# Redesigning a minibinder for a Streptomyces SLOG family protein

The target is a SLOG family protein from Streptomyces.

Target sequence, possibly a single domain: MKILVTGSRDWEDAATVERAIFHALYETKTAHRESVLIHGACPTGADAQAARYATAMGMHVLAVPAQWDRWGKSAGYIRNGEMIDLDPDVCLAFIRSRSRGASMTADLAEKAGIETRRVLA

Starting binder: MAVEEIFAKFKERMRKALDKGDAEFEAQVADLTWEVLFELYDEAKKKAKENGEEEVTEEFEDELFKKLREGMRSIFEERRKRKQ

Folding the sequences together gives this model.
């Protein structure tokens, strides 16, 4: 199972991120060994929280960093498209109000036909 | 099986992994933790349904996750002490 996490860089509630990842695996009865957590390599917020949880719980983790030196201001948008192109089974989006980046990735996932779950704070 | 019995079996099964090499130990602890999470959550859902409740509460979920993290931390600490 491929689980895409996106979210605000200032997301604080790690327990909510952990619960969402647990439920994604539980609902499908998917083994953690058969799962990968995909995230945008943000050092804070939902990405960091999800990466730490997935690592501690023995899941595979795939970080997809933006290439700022290569693409400049377009790097974040390009990276988000690369994550969608990996064809995640579900997108978990943790959005504080006014977060454009997290909302944009969730919108892209939804348009691509990916089951998308938004948690708003 | 009662939640306390599941936790007791979890702790005993983790102790059996202590004799393994580092990579196998980590893999078995992760495997056991997920197995127990699913089993405990199945039991919690069954109990909620029997009591006429629709869902397991977030508070119960948080306590489950906390207890399992404590169990994992404890077994990794025990392993570290054996290597000293």
């Amino acid at each position: 199972m491929k689980i895409l996490v996106t979210g605000s860089r200032d997301w604080e509630d790690a327990a909510t991120v952990e619960r969402a990842i647990f439920h994604a695996l539980y609902e499908t009865k998917t083994a953690h060994r058969e799962s990968v957590l995909i995230h945008g390599a943000c050092p804070t917020g939902a990405d960091a929280q999800a990466a730490r949880y997935a690592t501690a719980m023995g899941m595979h983790v795939l970080a997809v960093p933006a290439q700022w030196d290569r693409w400049g201001k377009s790097a974040g948008y390009i990276r988000n498209g690369e994550m969608i192109d990996l064809d995640p089974d579900v997108c978990l989006a943790f959005i504080r109000s006014r977060s454009r980046g997290a909302s944009m990735t969730a919108d892209l996932a939804e348009k691509a036909g990916i089951e998308t779950r938004r948690v708003l704070a | 099986m009662a939640v306390e019995e599941i936790f007791a079996k979890f702790k005993e099964r983790m102790r059996k992994a202590l004799d393994k090499g580092d990579a196998e130990f980590e893999a078995q602890v992760a495997d056991l933790t997920w197995e127990v999470l699913f089993e405990l959550y199945d039991e919690a859902k069954k109990k909620a349904k029997e009591n006429g409740e629709e869902e397991v509460t977030e508070e119960f979920e948080d306590e489950l996750f906390k207890k399992l993290r404590e169990g994992m931390r404890s077994i990794f600490e025990e392993r570290r002490k054996r290597k000293q």

All structures and binding outcomes here are a model's predictions, not measurements.

## Round 1: L37A+Y41P+D42Y+F65V

On the binder's second helix, Leu37 touches target Phe22, Tyr41 lies against Phe22, His23 and Tyr26, and Asp42 bonds with Tyr26 and Lys29. On its third helix, Phe65 meets target Arg19 and Phe22.

The set is predicted to be strongly deleterious, and the starting design remains the parent. No reliable pose emerges. Proline may distort the helix, while alanine and valine probably leave hydrophobic surface uncovered.

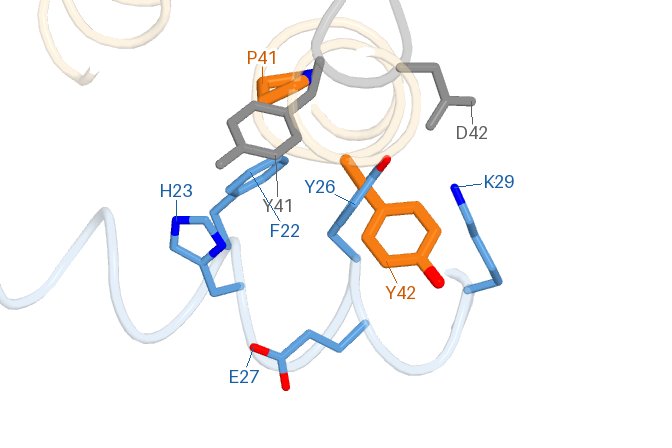
D42Y and Y41P laid onto the parent's pose near target Tyr26 and Lys29, with old side chains gray, new ones orange and target residues blue. These views use one predicted model apiece and draw its polar contacts as dashes; some don't hold up in repeat predictions, and the text doesn't count them.

## Round 2: A27P+E61D+F65M

Binder Ala27 grazes target Arg33, Glu61 touches Arg19 and hydrogen-bonds to His23, and Phe65 covers Arg19 and Phe22.

By the model, this variant is much less likely to bind. Asp61 keeps the glutamate's contacts, but Met65 loses target Arg19 and Pro27 makes no lasting contact. Thinner packing or a proline-strained helix could be responsible.

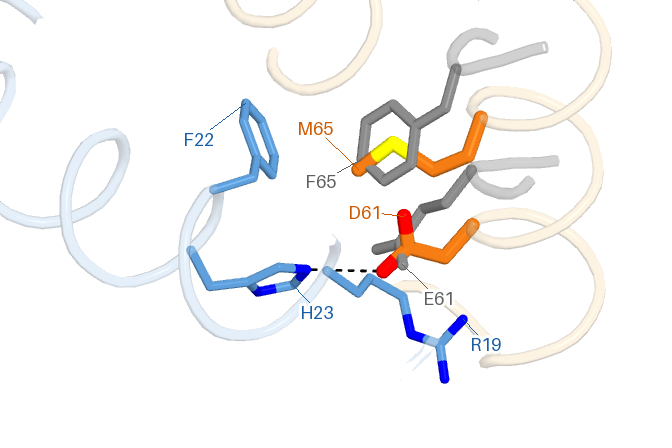
E61D and F65M beside target Arg19, Phe22 and His23.

## Round 3: E58K+E61I+D62A

The binder's Glu58, Glu61 and Asp62 gather around target Arg19, with Glu58 and Asp62 forming salt bridges to it.

Replacing them is predicted to be highly deleterious. The model cannot place the binder with confidence, plausibly because the arginine loses its acidic partners and faces a lysine instead.

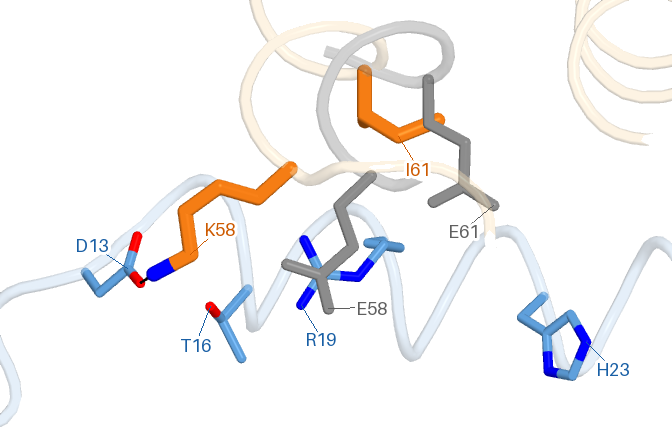
E58K and E61I near target Arg19 and His23.

## Round 4: L37I+F38W+K45E

Binder Leu37 rests on target Phe22 and Lys45 on Tyr26, while Phe38 nestles among Phe22, Leu25, Tyr26 and Lys29.

Binding becomes far less likely in the model, which finds no dependable pose. Tryptophan may be too bulky here, though the branched isoleucine or the reversed charge could also matter.

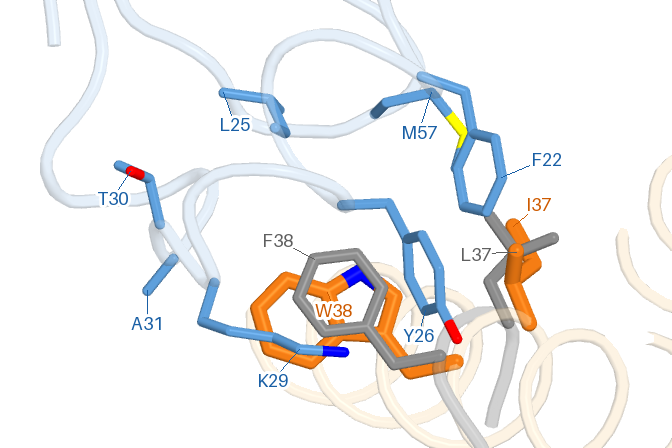
F38W and L37I with target Phe22, Leu25, Tyr26 and Lys29.

## Round 5: W34S+K45M+F65L

Binder Trp34 spans target Phe22, Leu25, His32, Met57 and Met59, and hydrogen-bonds to the Met57 backbone. Lys45 touches target Tyr26, and Phe65 touches Arg19 and Phe22.

The combination is predicted to be deleterious. Ser34 meets target Ala31 and hydrogen-bonds to His32, Met45 loses Tyr26, and Leu65 shifts to Glu18. Reduced aromatic packing is a likely cost.

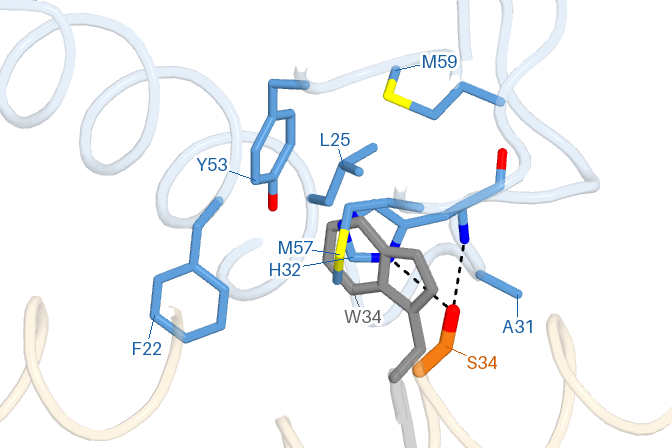
W34S among target Phe22, Ala31, His32 and Met57.

## Round 6: W34S

Now the only residue replaced is binder Trp34, which covers the hydrophobic patch around target Leu25 and Met57.

This design, too, is less likely to bind, by the model. Ser34 hydrogen-bonds to the backbone and side chain of target His32, while binder Asp31 loses its hold on that histidine. In this parent, the new bonds apparently cannot repay the lost ring.

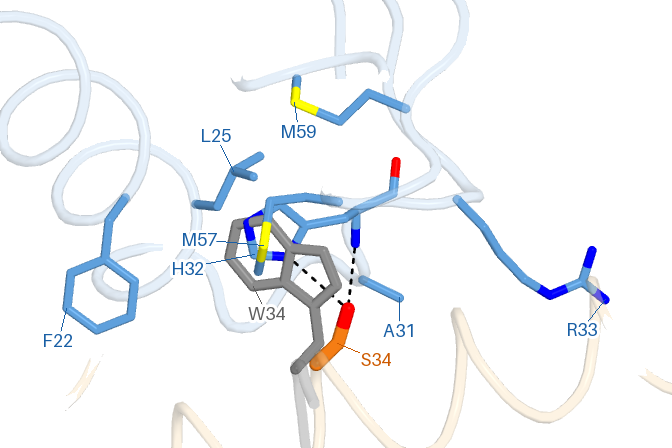
W34S with target Leu25, Ala31, His32 and Met57.

## Round 7: F65L

Binder Phe65, which sits against target Arg19 and Phe22, becomes leucine.

The prediction is that this change is deleterious. Leu65 only brushes target Arg19 and Tyr53, suggesting that in these surroundings it is too small to fill the ring's place.

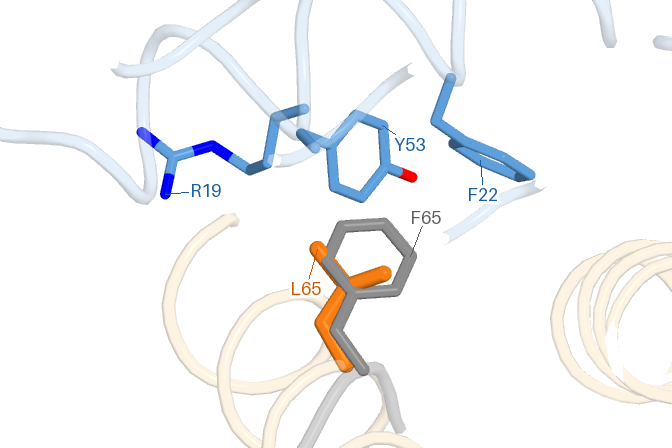
F65L near target Arg19, Phe22 and Tyr53.

## Round 8: L64M

Leu64, on the binder's third helix, has no consistent contact with the target.

Methionine here is predicted to be beneficial, and the variant becomes the parent. Met64 reaches target Phe22, probably because its longer, flexible side chain can cross a gap that leucine cannot.

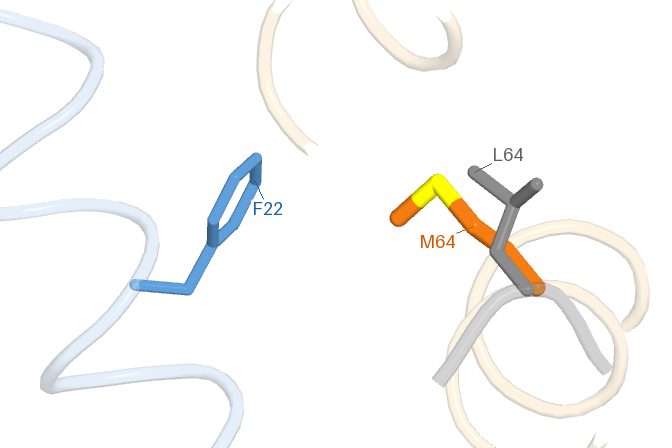
L64M beside target Phe22.

## Round 9: L37F

Binder Leu37, another neighbor of target Phe22, becomes phenylalanine.

The model rates the design far less likely to bind and gives no trustworthy pose. A larger, rigid ring may simply not fit this space.

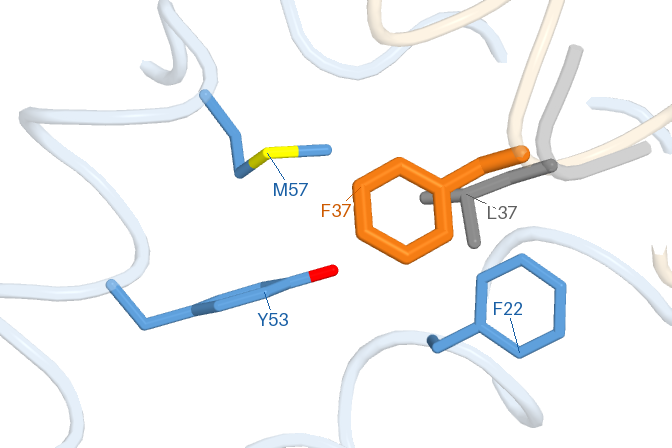
L37F with target Phe22, Tyr53 and Met57.

## Round 10: L37H+Y41E+D42P+R69Y

Binder Leu37, Tyr41 and Asp42 line the target from Phe22 to Lys29, and binder Arg69 forms a salt bridge with target Glu18.

These changes are predicted to be severely deleterious. The binder adopts a different pose, with His37 at target Tyr26, Glu41 paired with Lys29, Tyr69 against Glu18, Arg19 and Phe22, and Pro42 disengaged. Polar replacements and a helical proline probably undermine the original fit.

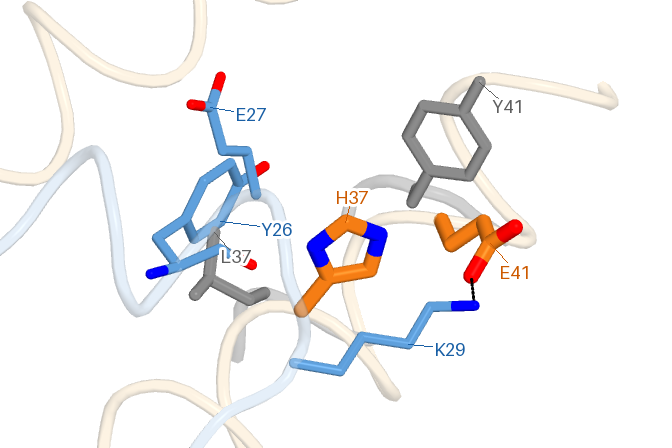
L37H and Y41E near target Tyr26, Glu27 and Lys29, with the parent laid onto the new pose.

## Round 11: F38Y+Y41H+R69K

Binder Phe38 contacts target Phe22, Leu25 and Tyr26; Tyr41 contacts Phe22, His23 and Tyr26; and Arg69 pairs with Glu18.

The result is much less likely to bind, by the model. Lys69 preserves the salt bridge and Tyr38 hydrogen-bonds to the target backbone at Leu25 and Thr30, but packing against Leu25 and His23 disappears. Burying more polar rings may cost more than the new bonds return.

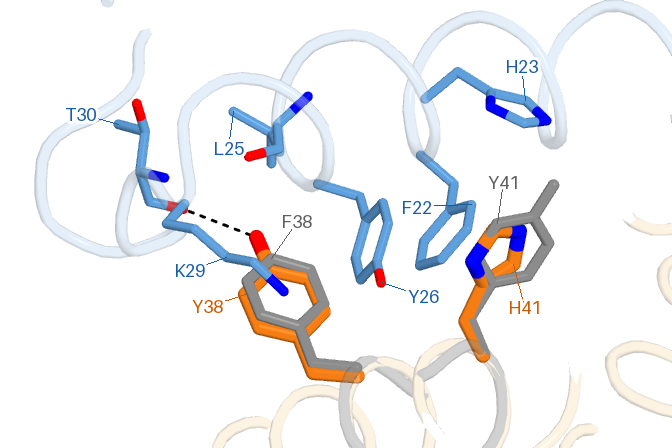
F38Y and Y41H with target Phe22, His23, Leu25, Tyr26 and Thr30.

## Round 12: A30Q+W34S+E61V

Binder Ala30 touches target Met57, Trp34 covers the patch around it, and Glu61 bonds with target Arg19 and His23.

Together the changes are predicted to be beneficial, and all carry forward. Gln30 reaches target Arg33 and Gly58, Ser34 again hydrogen-bonds to His32, and Val61 leans on Arg19 without the polar bonds. Since W34S alone hurts an earlier parent, Gln30, Val61 or the inherited Met64 presumably compensates, but their roles cannot be separated.

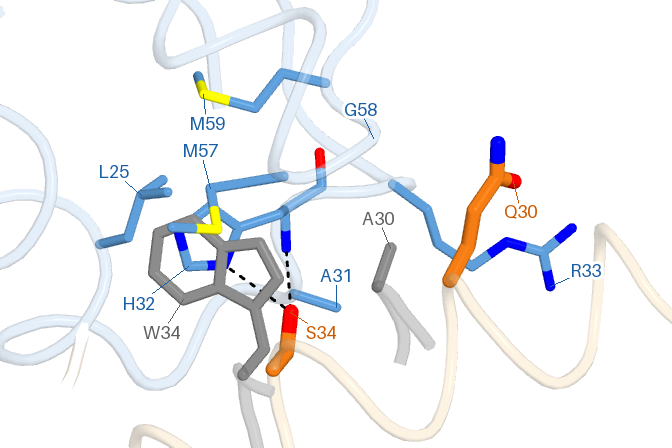
W34S and A30Q near target His32, Arg33, Met57 and Gly58.

## Round 13: A27N+K45I+E58D

Binder Ala27 skims target Arg33, Lys45 lies on Tyr26, and Glu58 pairs with Arg19.

The predicted effect is roughly neutral, so the parent stays. Asn27 adds a hydrogen bond to target Arg33, while Ile45 and Asp58 maintain their predecessors' contacts. Preserved packing and charge at Tyr26 and Arg19 may explain the tolerance.

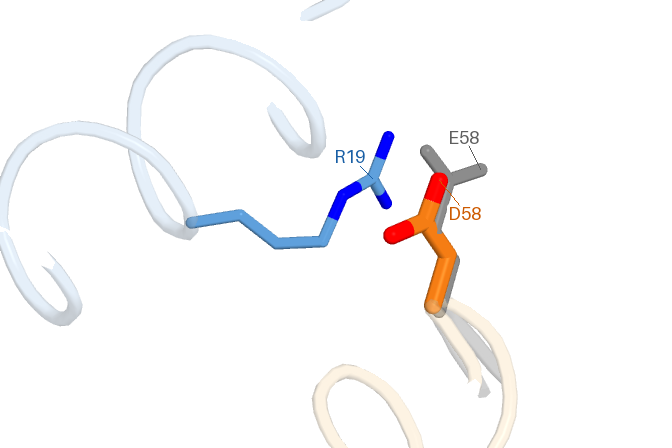
E58D beside target Arg19.

## Round 14: R15Q+D22S+T33A+F65L

The binder's Arg15, in its first helix, and Asp22, in a loop, have no regular target partners. Thr33 touches target Met57, and Phe65 now spans Glu18, Arg19, Phe22, Tyr53 and Met57.

By the model, this variant is more likely to bind, and it becomes the parent. Ala33 scarcely reaches target Met57, but binder Gln30 now touches it and hydrogen-bonds to the target's Ala56 backbone. Leu65 keeps all the ring's partners except Met57, unlike in round 7. Smaller side chains may let the helices settle closer, though no single change can take the credit.

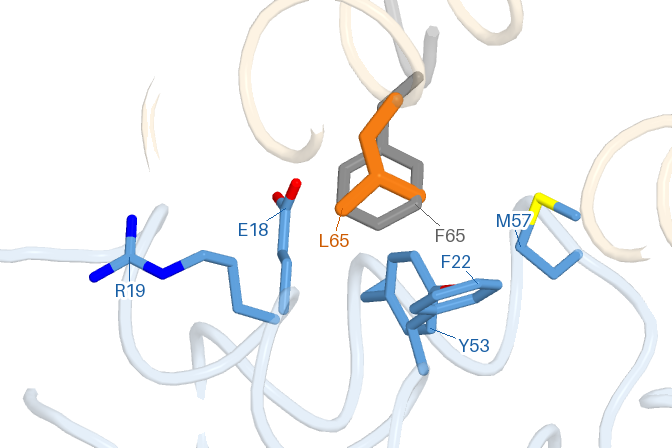
F65L among target Glu18, Arg19, Phe22, Tyr53 and Met57.

## Round 15: D31F+D42N+E58P+D62F

Each of these binder acids forms a salt bridge: Asp31 with target Arg33, Asp42 with Lys29, and Glu58 and Asp62 with Arg19.

Their replacement is predicted to be strongly deleterious, leaving no convincing pose. Lost charge pairing is a likely cause, perhaps compounded by proline and bulky rings.

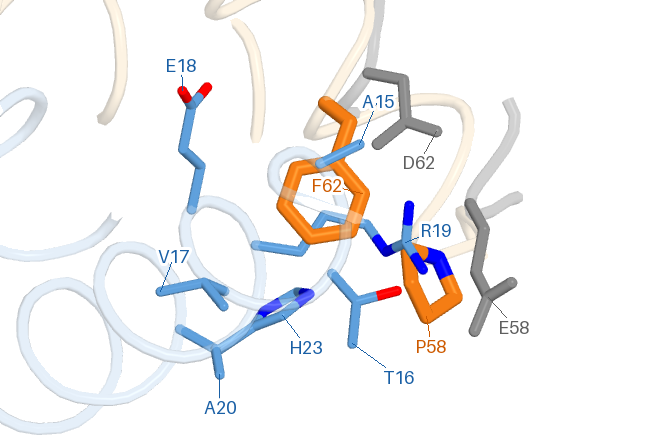
D62F and E58P laid onto the parent's pose near target Ala15, Arg19 and His23.

## Round 16: Q30Y+Y41V+R69Y+M72F

Binder Gln30 bonds to the backbone of target Ala56, Tyr41 covers Phe22, His23 and Tyr26, Arg69 pairs with Glu18, and Met72 touches Met57.

The model finds binding far less likely. Phe72 still meets target Met57, but Tyr30 lacks the backbone bond, Val41 misses His23, and Tyr69 rests on Glu18 and Tyr53 without a salt bridge. The added rings seem unable to offset those losses.

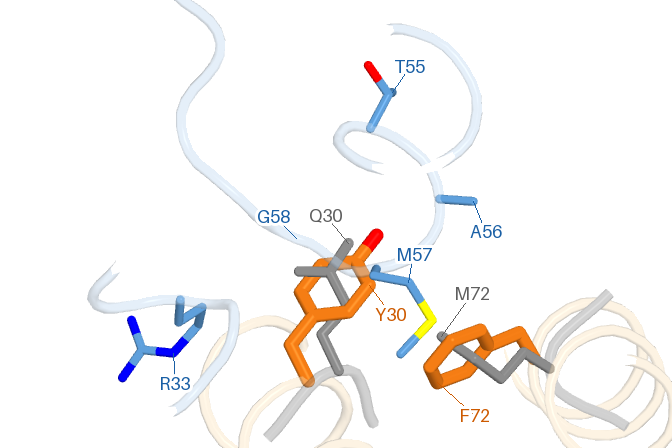
Q30Y and M72F near target Arg33, Ala56 and Met57.

## The resulting design

The best design comes from round 14 and carries R15Q+D22S+A30Q+T33A+W34S+E61V+L64M+F65L. By the model, it is far more likely to bind than the start, and its interface is confidently predicted.

Final binder: MAVEEIFAKFKERMQKALDKGSAEFEAQVQDLASEVLFELYDEAKKKAKENGEEEVTEEFVDEMLKKLREGMRSIFEERRKRKQ

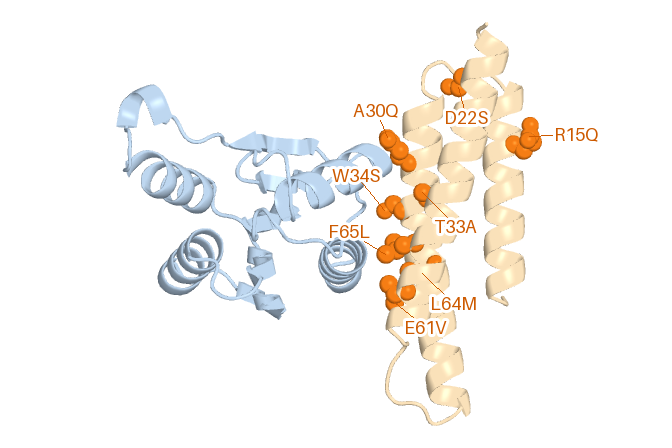
The final complex, with the target pale blue, the binder pale orange and side chains that differ from the start as orange spheres.

## What this target wants

The predictions favor a hydrophobic center around target Phe22 and Tyr26. The binder supplies it with leucine at 37, aromatic rings at 38 and 41, and aliphatic side chains at 61, 64 and 65. Methionine at 64 is the only gain traced to a single change.

Around that center, the favored designs complement the target's charges: binder acids at 58 and 62 for Arg19, at 42 for Lys29 and at 31 for Arg33, plus a base at 69 for Glu18. Binder Gln30 and Ser34 add hydrogen bonds to the target backbone. Context matters, since Ser34 and Leu65 are each predicted to hurt alone yet belong to later beneficial combinations.

The predictions argue against phenylalanine at 37. On the less direct evidence of combined changes, they also disfavor helical prolines, more polar residues in the center and removal of the surrounding salt bridges at Arg19, Lys29 and Arg33.